Q: A phenylalanine on a target strand, ringed by binder side chains, marks this site on a Bosea resolvase/invertase-type recombinase catalytic domain-containing protein.

The target sequence is: MTVYQVKAFTRTSKENKRAASAAEALRLFREMQTGSGVTSCAVFQKGVLVSQSELERAANREQNLRA

The starting 93-residue minibinder is: SNLSREERRELIRLIRRMSRGRPFPEEAKFSKEFKRTFRRVVENGTEETLEELARTVIKYMSPEFREDFEKLSRRARIEAIKMLLFILDDFLS

Computed backbone of the complex, before any changes:
Amino acid sequence: MTVYQVKAFTRTSKENKRAASAAEALRLFREMQTGSGVTSCAVFQKGVLVSQSELERAANREQNLRA
Amino acid sequence: SNLSREERRELIRLIRRMSRGRPFPEEAKFSKEFKRTFRRVVENGTEETLEELARTVIKYMSPEFREDFEKLSRRARIEAIKMLLFILDDFLS
């Protein structure tokens, strides 16, 4: 239920990485977003777009649960 | 960044509705024009190729979503197309 898909289109490839947590997804999103030649980068959960703000809030919630 | 908060909110709302629904009729999968313009963006994602794809997207988009998409500013349409690439990749592949 918490599996995220972090996707990017670049000039040479399509990338799709899975993340088991919002924190991991956010980290991947930020890394992939800064890659050379990136046209688009986005995060999906169950095929539905998850905004960076929503992802940030989810990551904070995960952190608070561990505390 | 170059979109207002209202534009960004409307954009995200529209893209979510499209990802949950059926933004294109099934026969659009067979359009050579649609596939070609999508491929050009994948090979060289510039503002020019994204605008070309946007015109094609509007042409094939179901009426339910077309009005909302057409109301987007030029900048917002470009951002919408960037997000739509993932939906289009699934649809056209």
């Amino acid at each position: 239920m918490t599996v995220y898909q972090v996707k990017a289109f670049t000039r040479t490839s399509k990338e799709n990485k899975r993340a088991a947590s919002a924190a991991e997804a956010l980290r991947l999103f930020r890394e992939m977003q800064t890659g050379s030649g990136v046209t688009s980068c986005a995060v999906f959960q169950k095929g539905v777009l998850v905004s960076q703000s929503e992802l940030e809030r989810a990551a904070n919630r995960e952190q608070n649960l561990r505390a | 960044s170059n979109l207002s908060r209202e534009e960004r909110r409307e954009l995200i709302r529209l893209i979510r509705r499209m990802s949950r629904g059926r933004p294109f009729p099934e026969e659009a999968k067979f359009s050579k024009e649609f596939k070609r313009t999508f491929r050009r963006v994948v090979e060289n994602g510039t503002e020019e190729t994204l605008e070309e794809l946007a015109r094609t997207v509007i042409k094939y988009m179901s009426p339910e979503f077309r009005e909302d998409f057409e109301k987007l500013s030029r900048r917002a349409r470009i951002e919408a197309i960037k997000m739509l690439l993932f939906i289009l990749d699934d649809f056209l592949s």

What evidence is there about substitutions in this binder?

A: Every structure and outcome is computed, with no experimental confirmation.

Q: Describe the change in predicted affinity from K82R with F86L.

A: Predicted affinity falls. Originally, binder Lys82 makes a backbone hydrogen bond with target Ser40, while binder Phe86 lies across target strand residues 7–9, 40–42 and Phe44. The variant has no reliable placement, and neither substitution can be singled out.

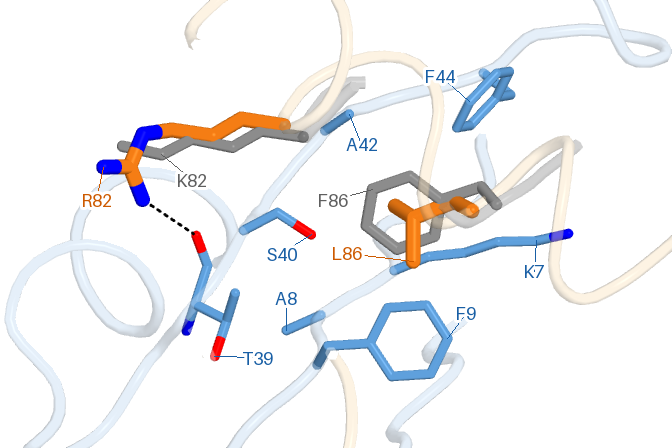
K82R and F86L near target Phe9, Ser40 and Phe44, with old side chains gray, new ones orange and target residues blue. Here and below, any dashes link polar atoms that lie close in one sampled model; the text goes by what most predictions agree on, which may be fewer bonds.

Q: Does K82Q leave the target bound more firmly than the starting design does?

A: No, less firmly, by prediction. Glutamine removes a positive charge from binder helix 6. A backbone bond need not depend on that charge, and the uncertain pose leaves the loss unexplained.

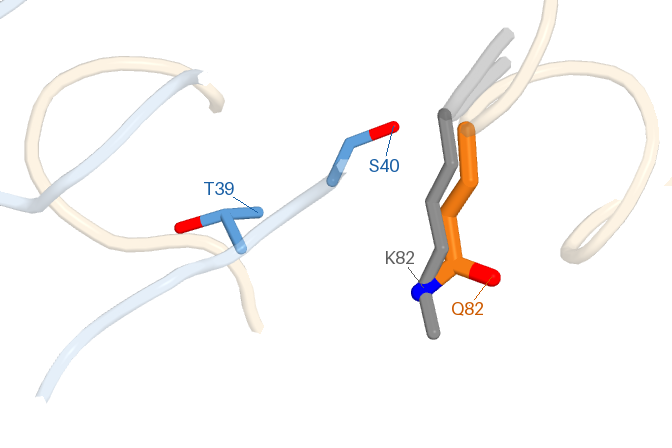
K82Q beside target Thr39 and Ser40.

Q: Estimate whether R16K improves, impairs or maintains binding.

A: It likely improves predicted binding, and carries forward. On binder helix 1, lysine keeps arginine's salt bridge to target Glu54 and hydrogen bond to the target's Leu49 backbone. It also rests against that leucine, suggesting that the slimmer side chain fits better.

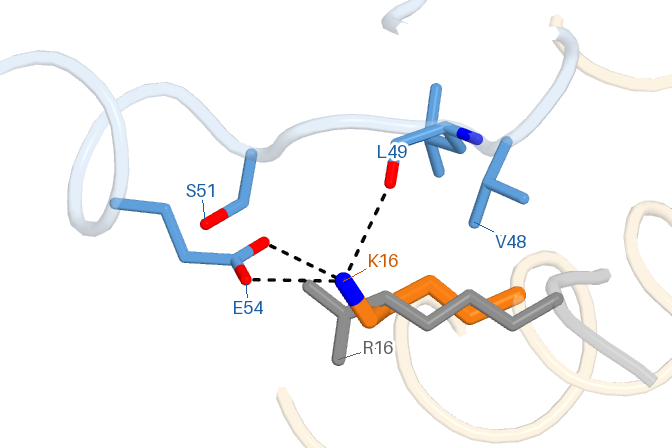
R16K with target Val48, Leu49, Ser51 and Glu54.

Q: Statement: K16Y with V42L would impair recognition. True?

A: True, predicted recognition suffers greatly, with no dependable pose. Tyrosine cannot form binder Lys16's salt bridge, and leucine may crowd target Phe9 where binder Val42 fits. Either could be responsible.

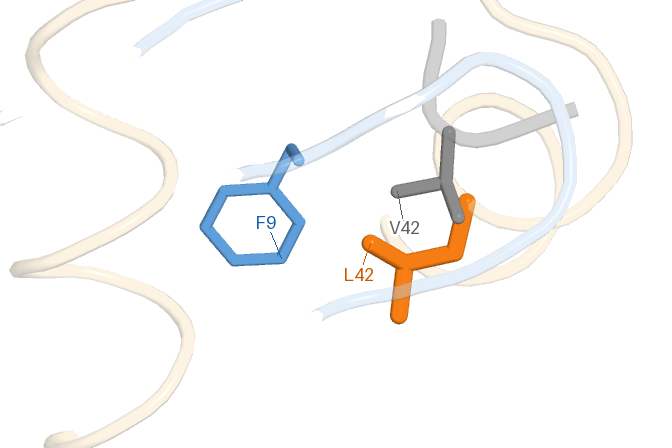
V42L beside target Phe9.

Q: Does I15L with S19H improve binding, or is it a liability?

A: It's a large predicted liability. Beforehand, binder Ile15 touches target Leu49, and binder Ser19 hydrogen-bonds to that leucine's backbone. Different branching or a bulky ring might spoil this fit, but the variant's placement is uncertain.

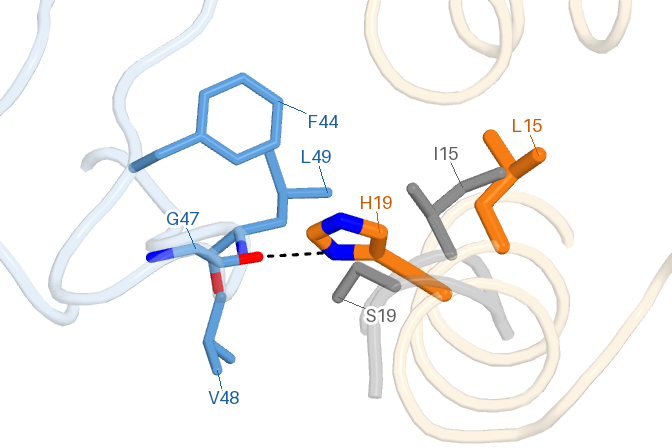
I15L and S19H near target Phe44, Val48 and Leu49.

Q: How does predicted affinity change with D89E?

A: It falls sharply. On binder helix 6, glutamate keeps aspartate's contact with target Phe9 and salt bridge to target Lys14, and adds packing against that lysine. The contacts don't explain the drop.

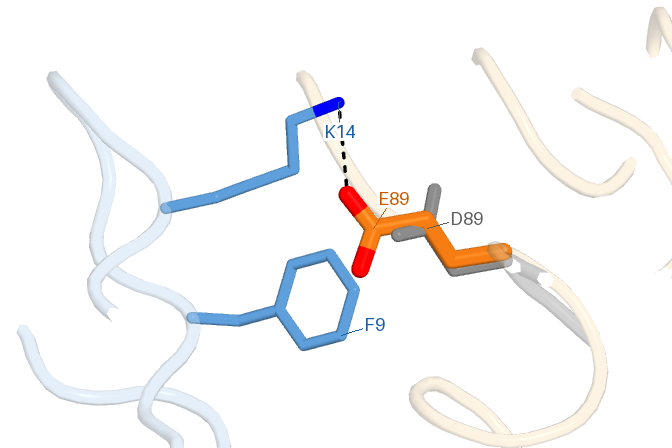
D89E with target Phe9 and Lys14.

Q: Is the target held more firmly with F38Y than by the best design so far?

A: No, about as firmly in the prediction, so Phe38 stays on binder helix 3. Phenylalanine rests on target Phe9, whereas tyrosine only grazes target Phe9 and Lys14. New packing between binder Met83 and target Leu49 may compensate.

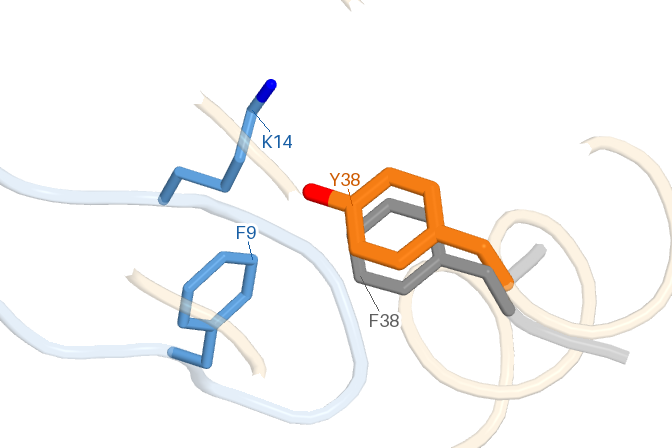
F38Y near target Phe9 and Lys14.

Q: Estimate the effect of F38N with L85H.

A: Predicted binding is severely impaired, and no trustworthy pose emerges. Binder Phe38 and Leu85 both contact target Phe9, so polar replacements plausibly strip away its hydrophobic cover. This round cannot separate their effects.

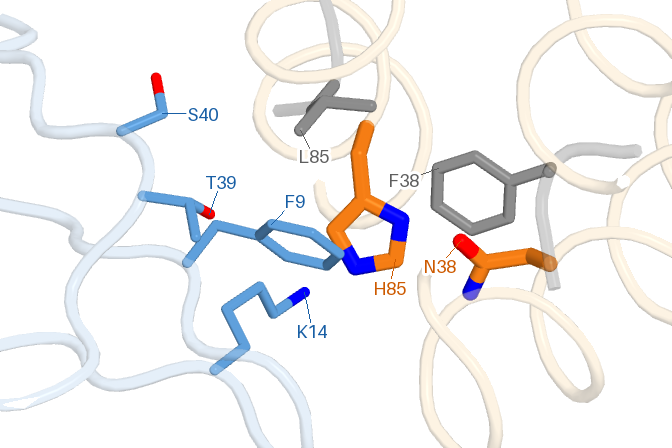
F38N and L85H around target Phe9, Lys14 and Ser40.

Q: Statement: M83L would impair recognition. True?

A: Not true; predicted recognition improves greatly, and M83L joins R16K. On binder helix 6, methionine brushes target Ser40, Phe44 and Leu49; leucine also brushes target Cys41 and Ala42, while binder Ser19 loses its hydrogen bond. Such light contacts hardly explain the gain. Perhaps the less flexible leucine steadies the helix.

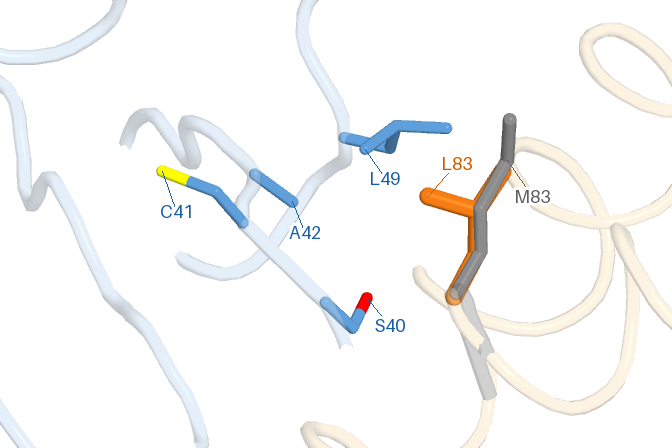
M83L near target Ser40, Cys41, Ala42 and Leu49.

Q: Is F38W with K82S an improvement or a liability?

A: It's a major predicted liability. Binder Trp38 still meets target Phe9, and binder Ser82 keeps the backbone bond with target Ser40, but binder Val42 loses its contact with target Phe9. The larger ring might displace it, though neither substitution is isolated.

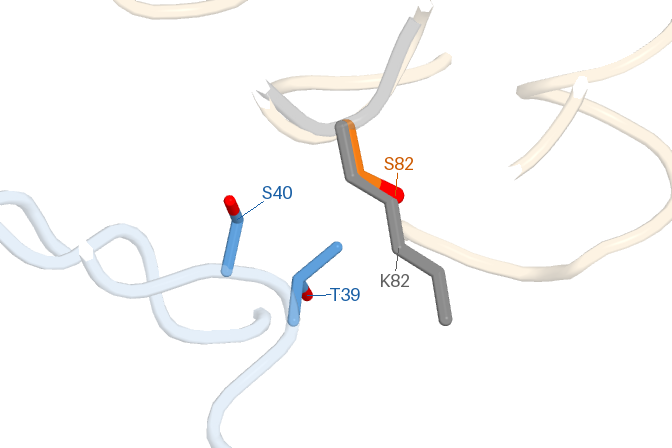
K82S beside target Thr39 and Ser40.

Q: Describe what D89L with D90Y does to predicted affinity.

A: It falls steeply, leaving the pose unresolved. Binder Asp89 and Asp90 form salt bridges with target Lys14 and Lys7, respectively. Uncharged replacements cannot, which probably contributes.

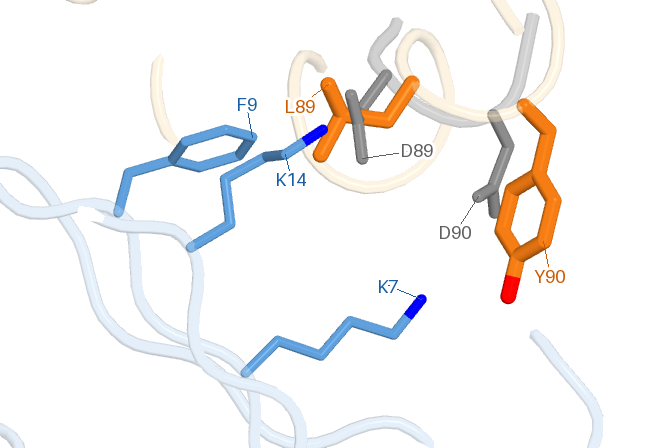
D89L and D90Y, laid onto the earlier design's pose, near target Lys7, Phe9 and Lys14.

Q: Does F30K leave the target more firmly bound?

A: No, about as firmly, as modelled, and it is not kept. Neither side chain on binder helix 2 makes lasting target contact, which may explain the tolerance.

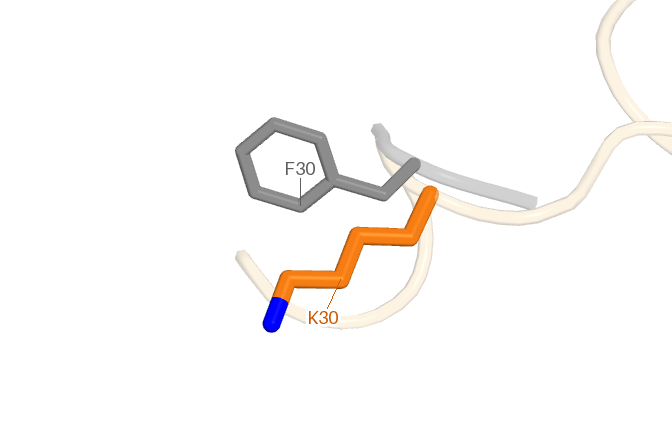
F30K, with no target residue close enough to draw.

Q: Would you expect F34L with F86L to improve, impair or maintain binding?

A: It is expected to impair binding. Binder position 34 has no stable target contact either way. Binder Leu86 reaches the same residues as phenylalanine, but may fill the space less fully. The pair loses even though binder Ser19 regains its hydrogen bond and binder Ile87 meets target Phe44.

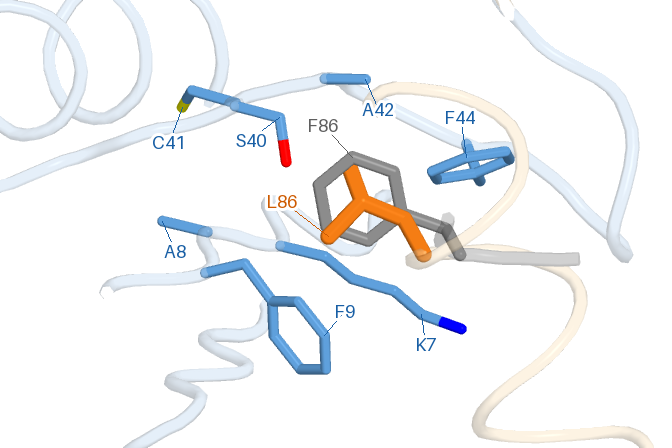
F86L against target Lys7, Phe9, Ser40 and Phe44.

Q: Statement: L85H alone would impair recognition. True?

A: True, predicted recognition is strongly impaired. Histidine still touches target Phe9 and adds a hydrogen bond to target Ser40. However, binder Phe38 and Lys16 lose their packing on target Phe9 and Leu49, respectively, suggesting that the polar ring disturbs the wider fit.

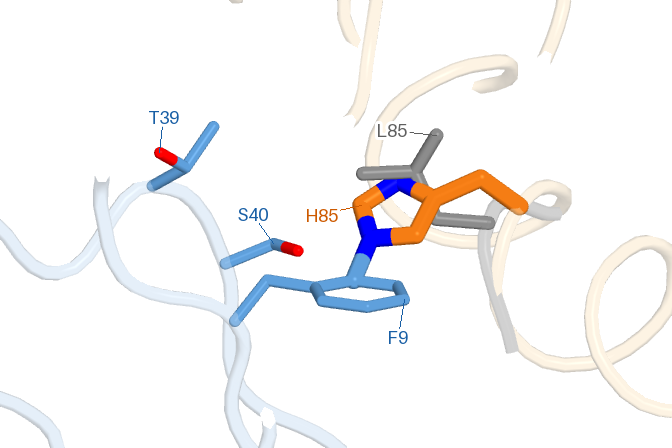
L85H with target Phe9, Thr39 and Ser40.

Q: Does F34L with G45P improve binding, or is it a liability?

A: It improves predicted binding, and both carry forward. In a binder loop, Gly45 scarcely reaches target Thr39, whereas proline sits against it and may stiffen the loop. Binder Ser19 regains its bond to target Leu49, while binder Ile12 loses contact there. Binder Leu34 remains off the interface, but the credit belongs to the pair.

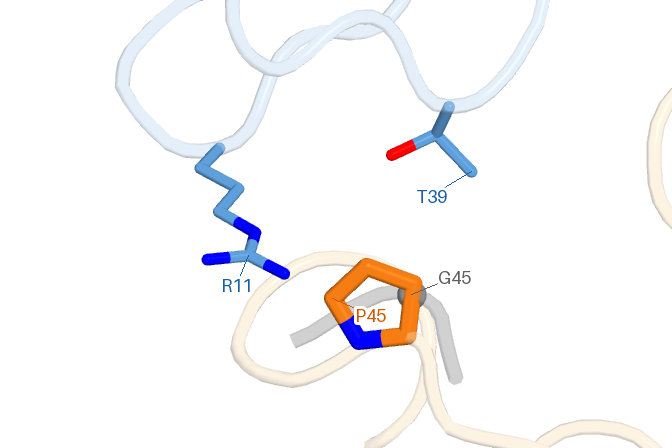
G45P near target Arg11 and Thr39.

Q: Describe the change in predicted affinity from F86Y.

A: It falls sharply. Tyrosine retains most of phenylalanine's packing and adds hydrogen bonds to the target backbone at Lys7, Phe9, Ser40 and Cys41. The contacts alone don't explain the loss; burying the hydroxyl may cost more than those bonds repay.

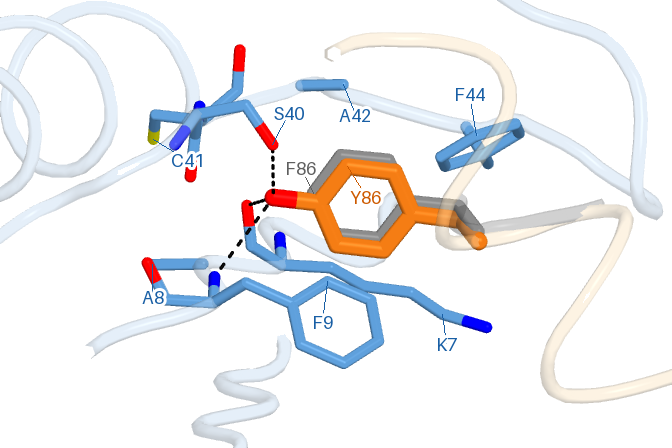
F86Y against target Lys7, Phe9, Ser40 and Cys41.

Q: Does T49N with I58K hold the target more firmly than the best design so far?

A: No, predicted binding is about the same, and neither is kept. Both positions on binder helix 4 lack steady target contact before and after. Binder Ile12 regains contact with target Leu49, without evident benefit.

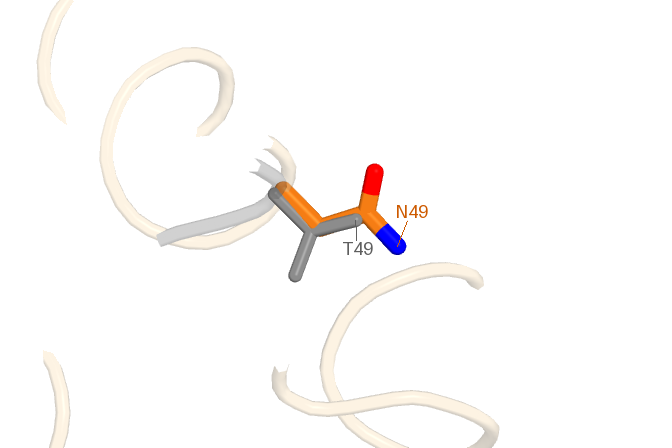
T49N, with no target residue close enough to draw.

Q: Which design ranks highest overall?

A: The one carrying R16K, F34L, G45P and M83L, which has a confidently modelled interface and far better predicted binding than the start.

Its sequence is: SNLSREERRELIRLIKRMSRGRPFPEEAKFSKELKRTFRRVVENPTEETLEELARTVIKYMSPEFREDFEKLSRRARIEAIKLLLFILDDFLS

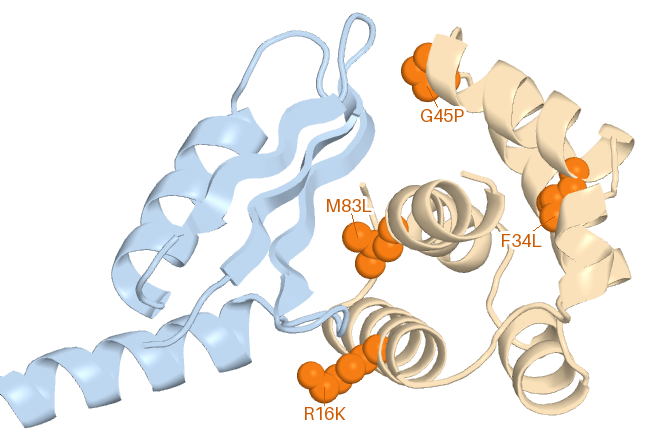
The final complex, with the target pale blue, the binder pale orange and side chains that differ from the start as orange spheres.

Q: What does this target want from a binder?

A: The predictions favor hydrophobic cover for target Phe9 from binder Phe38, Val42, Leu85 and Phe86, with the last spanning the strands and Leu83 nearby. Around that core, they favor complementary charges: binder Lys16, Asp89 and Asp90 facing target Glu54, Lys14 and Lys7, respectively.

Binder Ile15, Lys16, Ser19 and Arg20 line the target's Val48–Leu49 loop, supplying packing and hydrogen bonds to its backbone. Lysine remains preferred at binder position 82, and binder Pro45, against target Thr39, is favored together with binder Leu34.

In the binder, the predictions argue against histidine at 85, tyrosine or probably leucine at 86, glutamine at 82 and glutamate at 89. Even conservative substitutions can be costly here, and extra hydrogen bonds do not guarantee better predicted binding.